# Mutating a minibinder against a fungal thioredoxin domain

The surface covered by this 66-residue minibinder was a patchwork of loops and helices, with charged side chains scattered among nonpolar ones. It belonged to a thioredoxin domain-containing protein from the fungal group leotiomyceta.

Target sequence: MPIITTKEPASAVAESLKAEASEAKPAYLVVYASHRNGRSWCGDCTAAEPYIEKKFGGNEHTVRVVYAGLPEEWRTKENPWRQAPFNVTNLPTLIKVSGEKKWEKLVEADVYDQKKLDGFVGGNSH

Starting binder: GFNLYEYLERFFPNASSREADARYDIMEAYEDGRASEADVRRFLDTMSPRDREAFERFLAAYRAAQ

In silico complex, binder last:
């Protein structure tokens, strides 16, 4: 499955990303705002969704999808996505993991900039 | 019931996380006594006319829910 939505704890997600990632085949995670009443509270997350679906919907790349919470949960320092190793500070954030210490990010409106997204995901293969 | 985040989401349904955080920050500071009415007015001046109108409507709803 090229797009994998997970409700696993952040620690388990971090371990999976580190275990799967290599320079030759990075592992990807996208962190979105959660939905309230059937919609995202974050406009950039809504805009990013079709771009992520298109880029990862095929079989070339796999992305994990997690939801960082409603604003009440997202704004706490204890939010696990804000903590190491994720260190997410803005939504959406697409993380590329190429090694234990090589975590790169594409954030906010950059995630729905087609050229930046293609270079971020496709560029790692070259 | 009244929930600051739900109200701001209603008035700003397409906000970026950065825009939403800024609005949450000023209102939390205001509720805690760390920001004045003047600080809220200065924050309003940083917005587009459309967003300013929406924030004014939010403030009216917020004050009415006191």

Every structure and outcome here was computed, not measured at the bench.

In the starting model, the binder's first helix met the target's Arg36, Trp41, Pro71, Glu72 and Arg75. The loop after it touched target Gly43, and the second helix ran past target Leu91, Glu108 and Trp41 to Arg75. A script chose the mutations, and each mutant was made from and compared with the parent, meaning the best design up to that point.

## Ala15→Val

In the Ala15→Val mutant, predicted recognition of the target was poorer, and the parent stayed. This binder loop residue made a backbone-to-backbone hydrogen bond with target Gly43 both before and after, so the contacts did not explain the loss. Valine branches close to the backbone and may have suited the loop's shape less well.

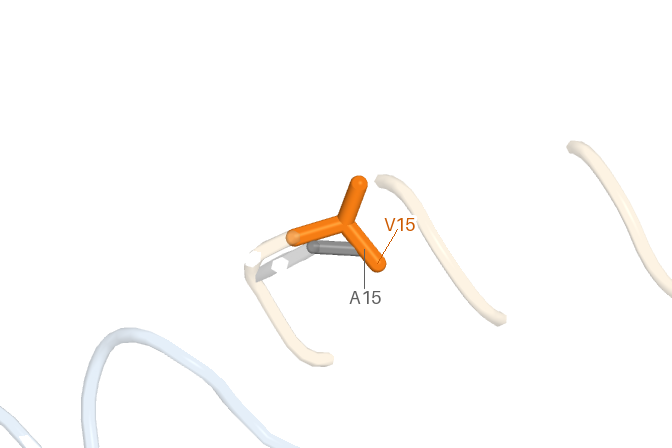
Ala15→Val, with the old side chain gray and the new one orange; target residues, blue in the close-ups, were too distant to draw here. These views use one predicted model apiece and draw its polar contacts as dashes; the text follows the consensus of the predictions, so the two can differ.

## Asn3→Asp

Against the parent, Asn3→Asp likely tied on predicted binding and was not kept. Asn3, in the binder's opening loop, had hydrogen-bonded to target Glu72, whereas aspartate put a negative charge beside that acid. Meanwhile, binder Tyr5 gained a hydrogen bond to target Arg75, which may have offset the repulsion.

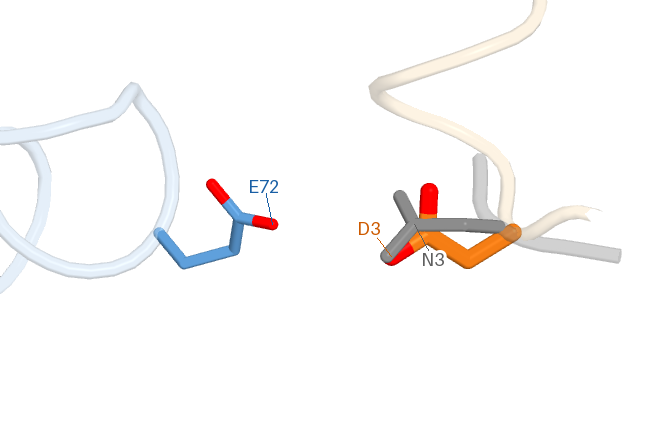
Asn3→Asp beside target Glu72.

## Ser16→Tyr

The Ser16→Tyr mutant was predicted to associate with the target far less readily than the parent, and was discarded. The serine, in the loop between the binder's first two helices, had only grazed target Gly43 and Asp44. With tyrosine, the binder could not be placed reliably. Perhaps the ring did not fit, since a residue that makes little contact can still have little room.

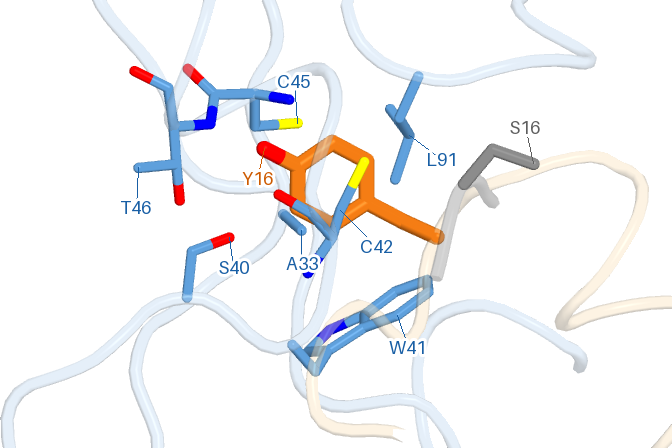
Ser16→Tyr laid onto the parent's pose, with target residues including Ser40, Trp41, Cys42 and Cys45.

## Ala61→Leu

After Ala61→Leu, the modelled interface was plausibly as stable as before. Position 61 sat in the binder's fourth helix, where neither side chain made lasting contact with the target. The extra hydrophobic bulk presumably had nothing to offer the interface, and alanine stayed.

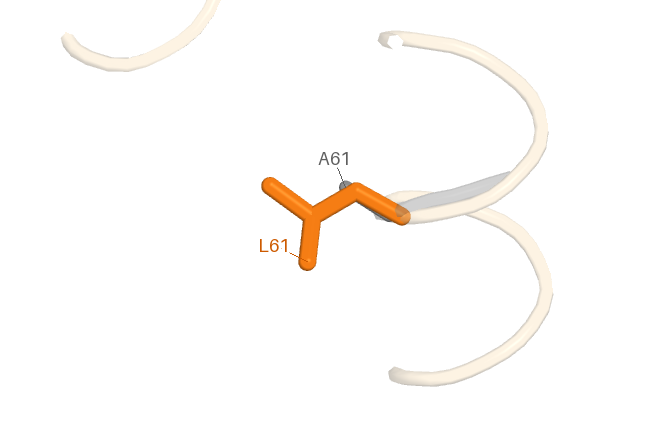
Ala61→Leu, with no target residue near enough to draw.

## Glu6→Asn

With Glu6→Asn, the binder appeared to hold the target less tightly in the model, so glutamate remained. From the first helix, it had rested against target Arg36 and formed a salt bridge with it. Asparagine managed only a hydrogen bond there, and binder Asn3 lost its bond to target Glu72. A shorter, neutral side chain was probably a poorer partner for the positive arginine.

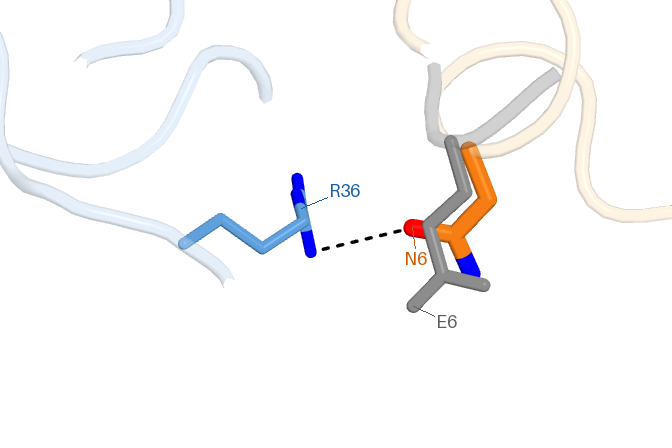
Glu6→Asn beside target Arg36.

## Glu6→Gln and Ala15→Tyr

The mutant combining Glu6→Gln and Ala15→Tyr was predicted to bind more weakly than the parent, and neither mutation was kept. Glutamine still lay against target Arg36 but lacked the charge for a salt bridge, while tyrosine preserved the loop's backbone bond to target Gly43. Lost charge and added loop bulk both echoed earlier mutants, but their effects could not be separated here.

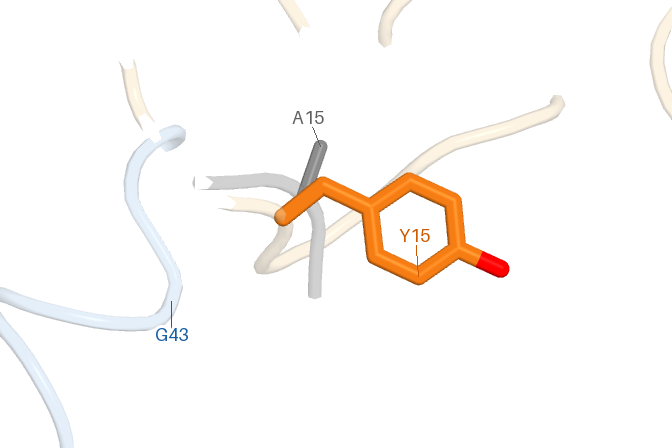
Ala15→Tyr beside target Gly43.

## Ser17→Glu

In the Ser17→Glu mutant, predicted recognition of the target was better, making it the new parent. Serine, at the start of the binder's second helix, had touched target Trp41 and Leu91 and hydrogen-bonded to the leucine's backbone. Glutamate gave up that bond but kept the packing and reached target Trp74, both touching it and hydrogen-bonding to it. Binder Tyr5 also gained a hydrogen bond to target Arg75. The longer reach apparently outweighed the cost of a negative charge near target Glu108.

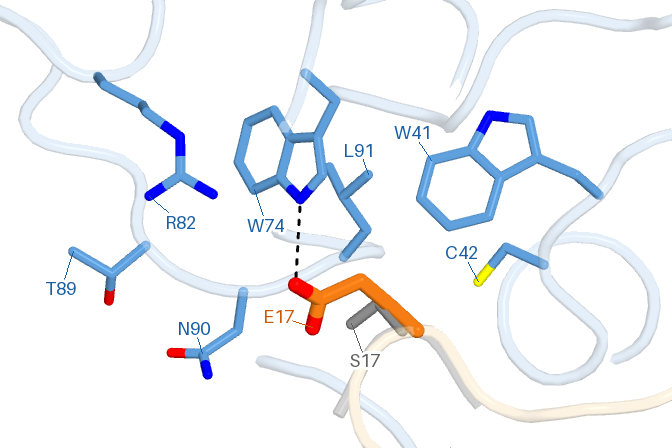
Ser17→Glu among target residues including Trp41, Trp74 and Leu91.

## Asn3→Phe and Glu9→Asp

Against the parent, Asn3→Phe with Glu9→Asp likely lost heavily on predicted binding, and the pair was dropped. In this parent, binder Asn3 only brushed target Arg36 and Glu72. Binder Glu9, on the first helix, lay against target Trp41 and Arg36 and formed a salt bridge with the arginine. The mutant had no dependable pose. Aspartate may have been too short or phenylalanine too bulky, but neither was tested alone.

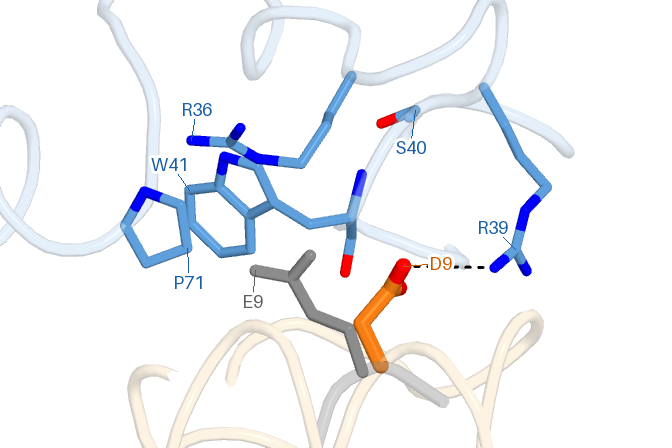
Glu9→Asp with target Arg36, Arg39, Ser40, Trp41 and Pro71.

## Tyr5→Asn and Glu9→Met

Carrying Tyr5→Asn and Glu9→Met, the binder was expected to associate far less readily, so the parent stood. Tyr5, on the binder's first helix, had covered target Pro71, Glu72 and Arg75 and hydrogen-bonded to that arginine. No trustworthy arrangement emerged for the mutant. It lacked both the ring and the charge that binder Glu9 had paired with target Arg36, and either loss could have mattered.

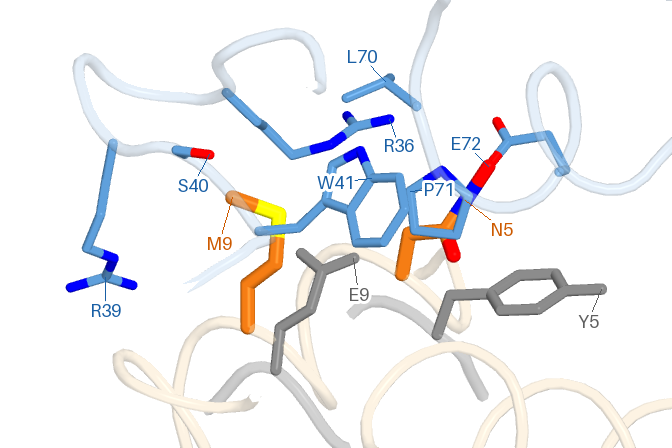
Tyr5→Asn and Glu9→Met with target residues including Arg36, Trp41, Pro71 and Glu72.

## Glu17→Phe

After Glu17→Phe, the modelled interface was plausibly more stable, and this mutant became the parent. Phenylalanine kept the contacts with target Trp41, Trp74 and Leu91 and extended them to Cys42, Asn90 and Glu108, while its backbone hydrogen-bonded to target Asp44. Binder Tyr24 also settled against target Trp41.

The hydrogen bond to target Trp74 disappeared, as did the one from binder Tyr5 to target Arg75. Filling this largely nonpolar site and removing the repulsion with target Glu108 seemed to be worth more than those bonds.

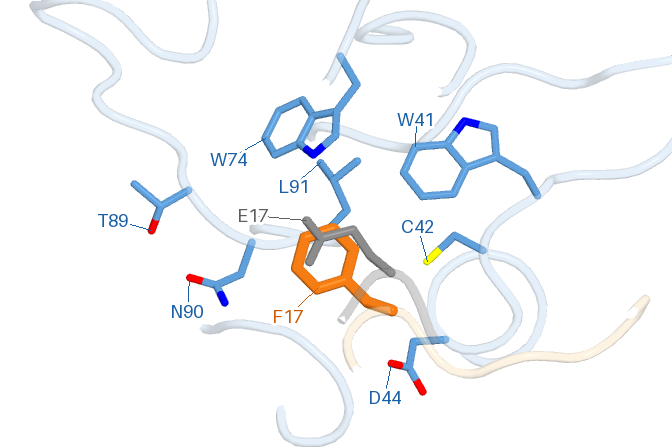
Glu17→Phe among target residues including Trp41, Cys42, Asp44, Trp74, Asn90 and Leu91.

## Tyr7→Asn and Asp21→Glu

With Tyr7→Asn and Asp21→Glu, the binder appeared to grip the target more tightly in the model, and both mutations were carried forward. Position 7, in the first helix, had no persistent target contact in either form. At position 21, in the second helix, glutamate retained the salt bridge to target Arg75 and added a hydrogen bond to target Trp74, presumably thanks to its extra methylene group. That offered a plausible explanation, but no mutant isolated either change.

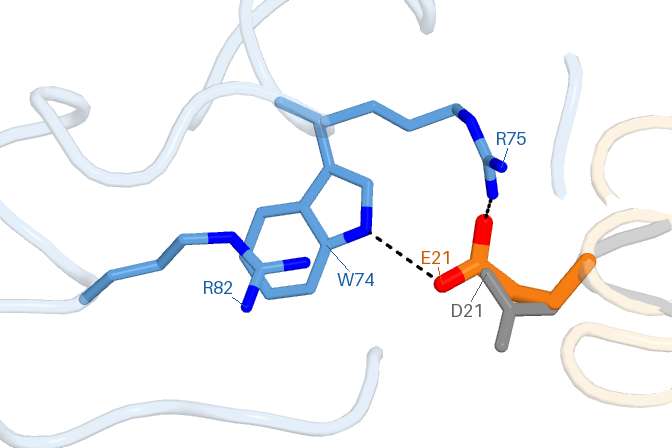
Asp21→Glu with target Trp74, Arg75 and Arg82.

## Tyr24→Arg

The Tyr24→Arg mutant was computed to bind far more weakly than the parent and was set aside. From the second helix, tyrosine had lain across target Trp41, Pro71 and Arg75. With arginine, the binder's placement became uncertain. The mutation removed a flat packing surface and probably brought a positive charge close to target Arg75, both of which would work against this site.

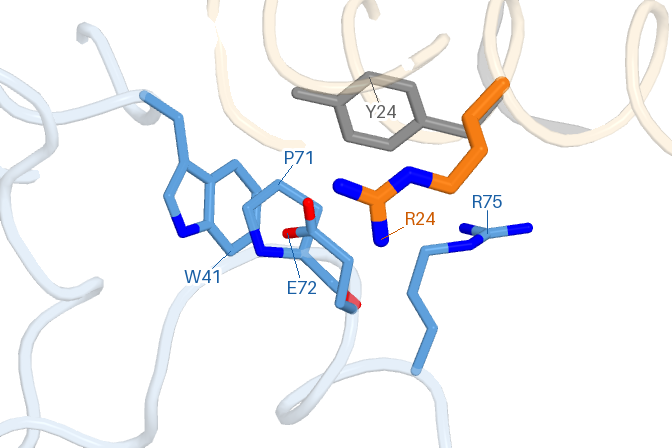
Tyr24→Arg laid onto the parent's pose, with target Trp41, Pro71, Glu72 and Arg75.

## Glu21→Tyr

In the Glu21→Tyr mutant, predicted recognition of the target was much poorer, and glutamate stayed. Tyrosine leaned on target Trp74 and Arg75 but gave up the hydrogen bond to the former and the salt bridge to the latter. Binder Phe17 also lost touch with target Glu108. Packing apparently could not replace an acid here, where both aspartate and glutamate had paired with the arginine.

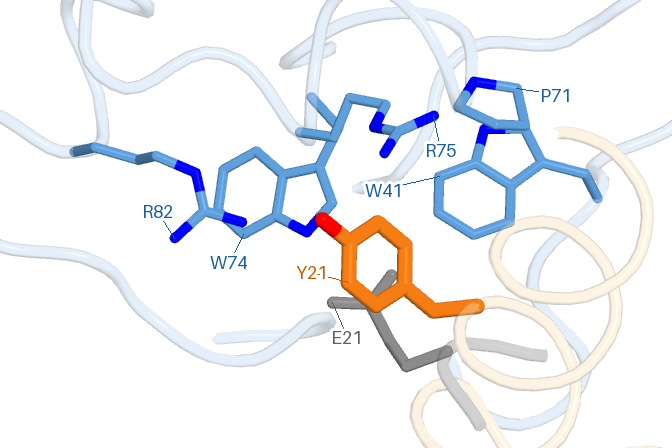
Glu21→Tyr with target residues including Trp74, Arg75 and Arg82.

## Glu9→Tyr

Against the parent, Glu9→Tyr likely lost on predicted binding and was not adopted. Tyrosine still touched target Arg36 and Trp41, and it added packing and a hydrogen bond with target Arg39. That arginine also gained a hydrogen bond with binder Asn14 while losing contact with binder Pro13. The salt bridge to target Arg36 was gone, however, and the new contacts seemingly did not make up for it.

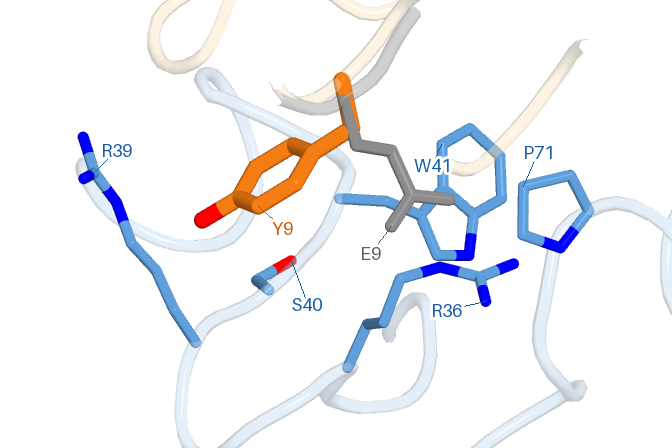
Glu9→Tyr with target residues including Arg36, Arg39 and Trp41.

## Tyr5→Leu

The Tyr5→Leu mutant was predicted to associate much less readily than the parent, so tyrosine remained. Leucine still met target Pro71 and Glu72 but no longer reached Arg75. Nearby, binder Asn3 lost its hydrogen bond to target Glu72, and binder Glu6 stopped packing against target Arg36. The broad ring may have helped seat this whole end of the binder, a job for which a smaller hydrophobic group seemed insufficient.

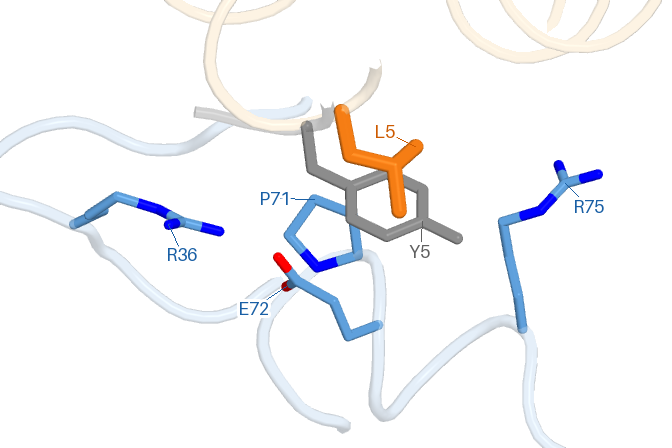
Tyr5→Leu with target Arg36, Pro71, Glu72 and Arg75.

## Phe17→Asn

After Phe17→Asn, the modelled interface was plausibly far less stable, and the parent was retained. Phenylalanine had nestled among target Trp41, Cys42, Trp74, Asn90, Leu91 and Glu108, whereas the mutant found no convincing position on the target. Small, polar asparagine probably left the site underfilled, consistent with the earlier gains from serine to glutamate to phenylalanine.

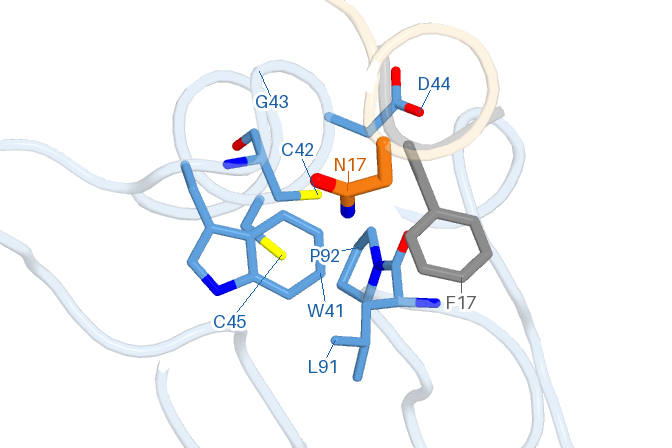
Phe17→Asn laid onto the parent's pose, with target residues including Trp41, Cys42, Asp44 and Leu91.

## The resulting binder

The best design carried Tyr7→Asn, Ser17→Phe (by way of glutamate) and Asp21→Glu. It was predicted to bind far better than the starting binder, and its interface was modelled with confidence.

Final binder: GFNLYENLERFFPNASFREAEARYDIMEAYEDGRASEADVRRFLDTMSPRDREAFERFLAAYRAAQ

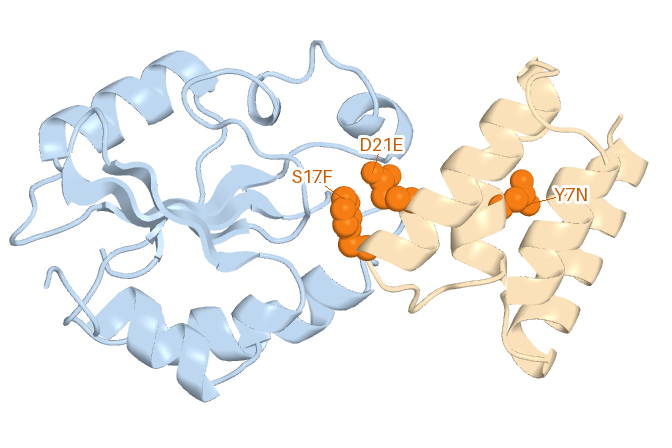
The whole final complex, with the target pale blue, the binder pale orange and the side chains that differ from the start as orange spheres.

## What this target wanted from a binder

The predictions favored aromatic side chains at binder positions 5, 17 and 24. Phenylalanine at 17 filled the site around target Trp41, Trp74 and Leu91, while the tyrosines at 5 and 24 covered target Pro71 and Arg75.

They also favored acids facing the target's arginines: glutamate at binder positions 6 and 9 beside target Arg36, and at 21, where it reached both Arg75 and Trp74 on the target. In the final model, binder Glu6 touched its arginine without a salt bridge. Binder Asp25 and Glu28 paired with target Arg75, and binder Arg18 with target Glu108, although these positions were never mutated.

The changes to avoid, by the same predictions, were adding bulk at binder loop positions 15 and 16, trading the interface rings for smaller or positively charged side chains, and giving up a salt bridge to a target arginine in exchange for neutral contacts.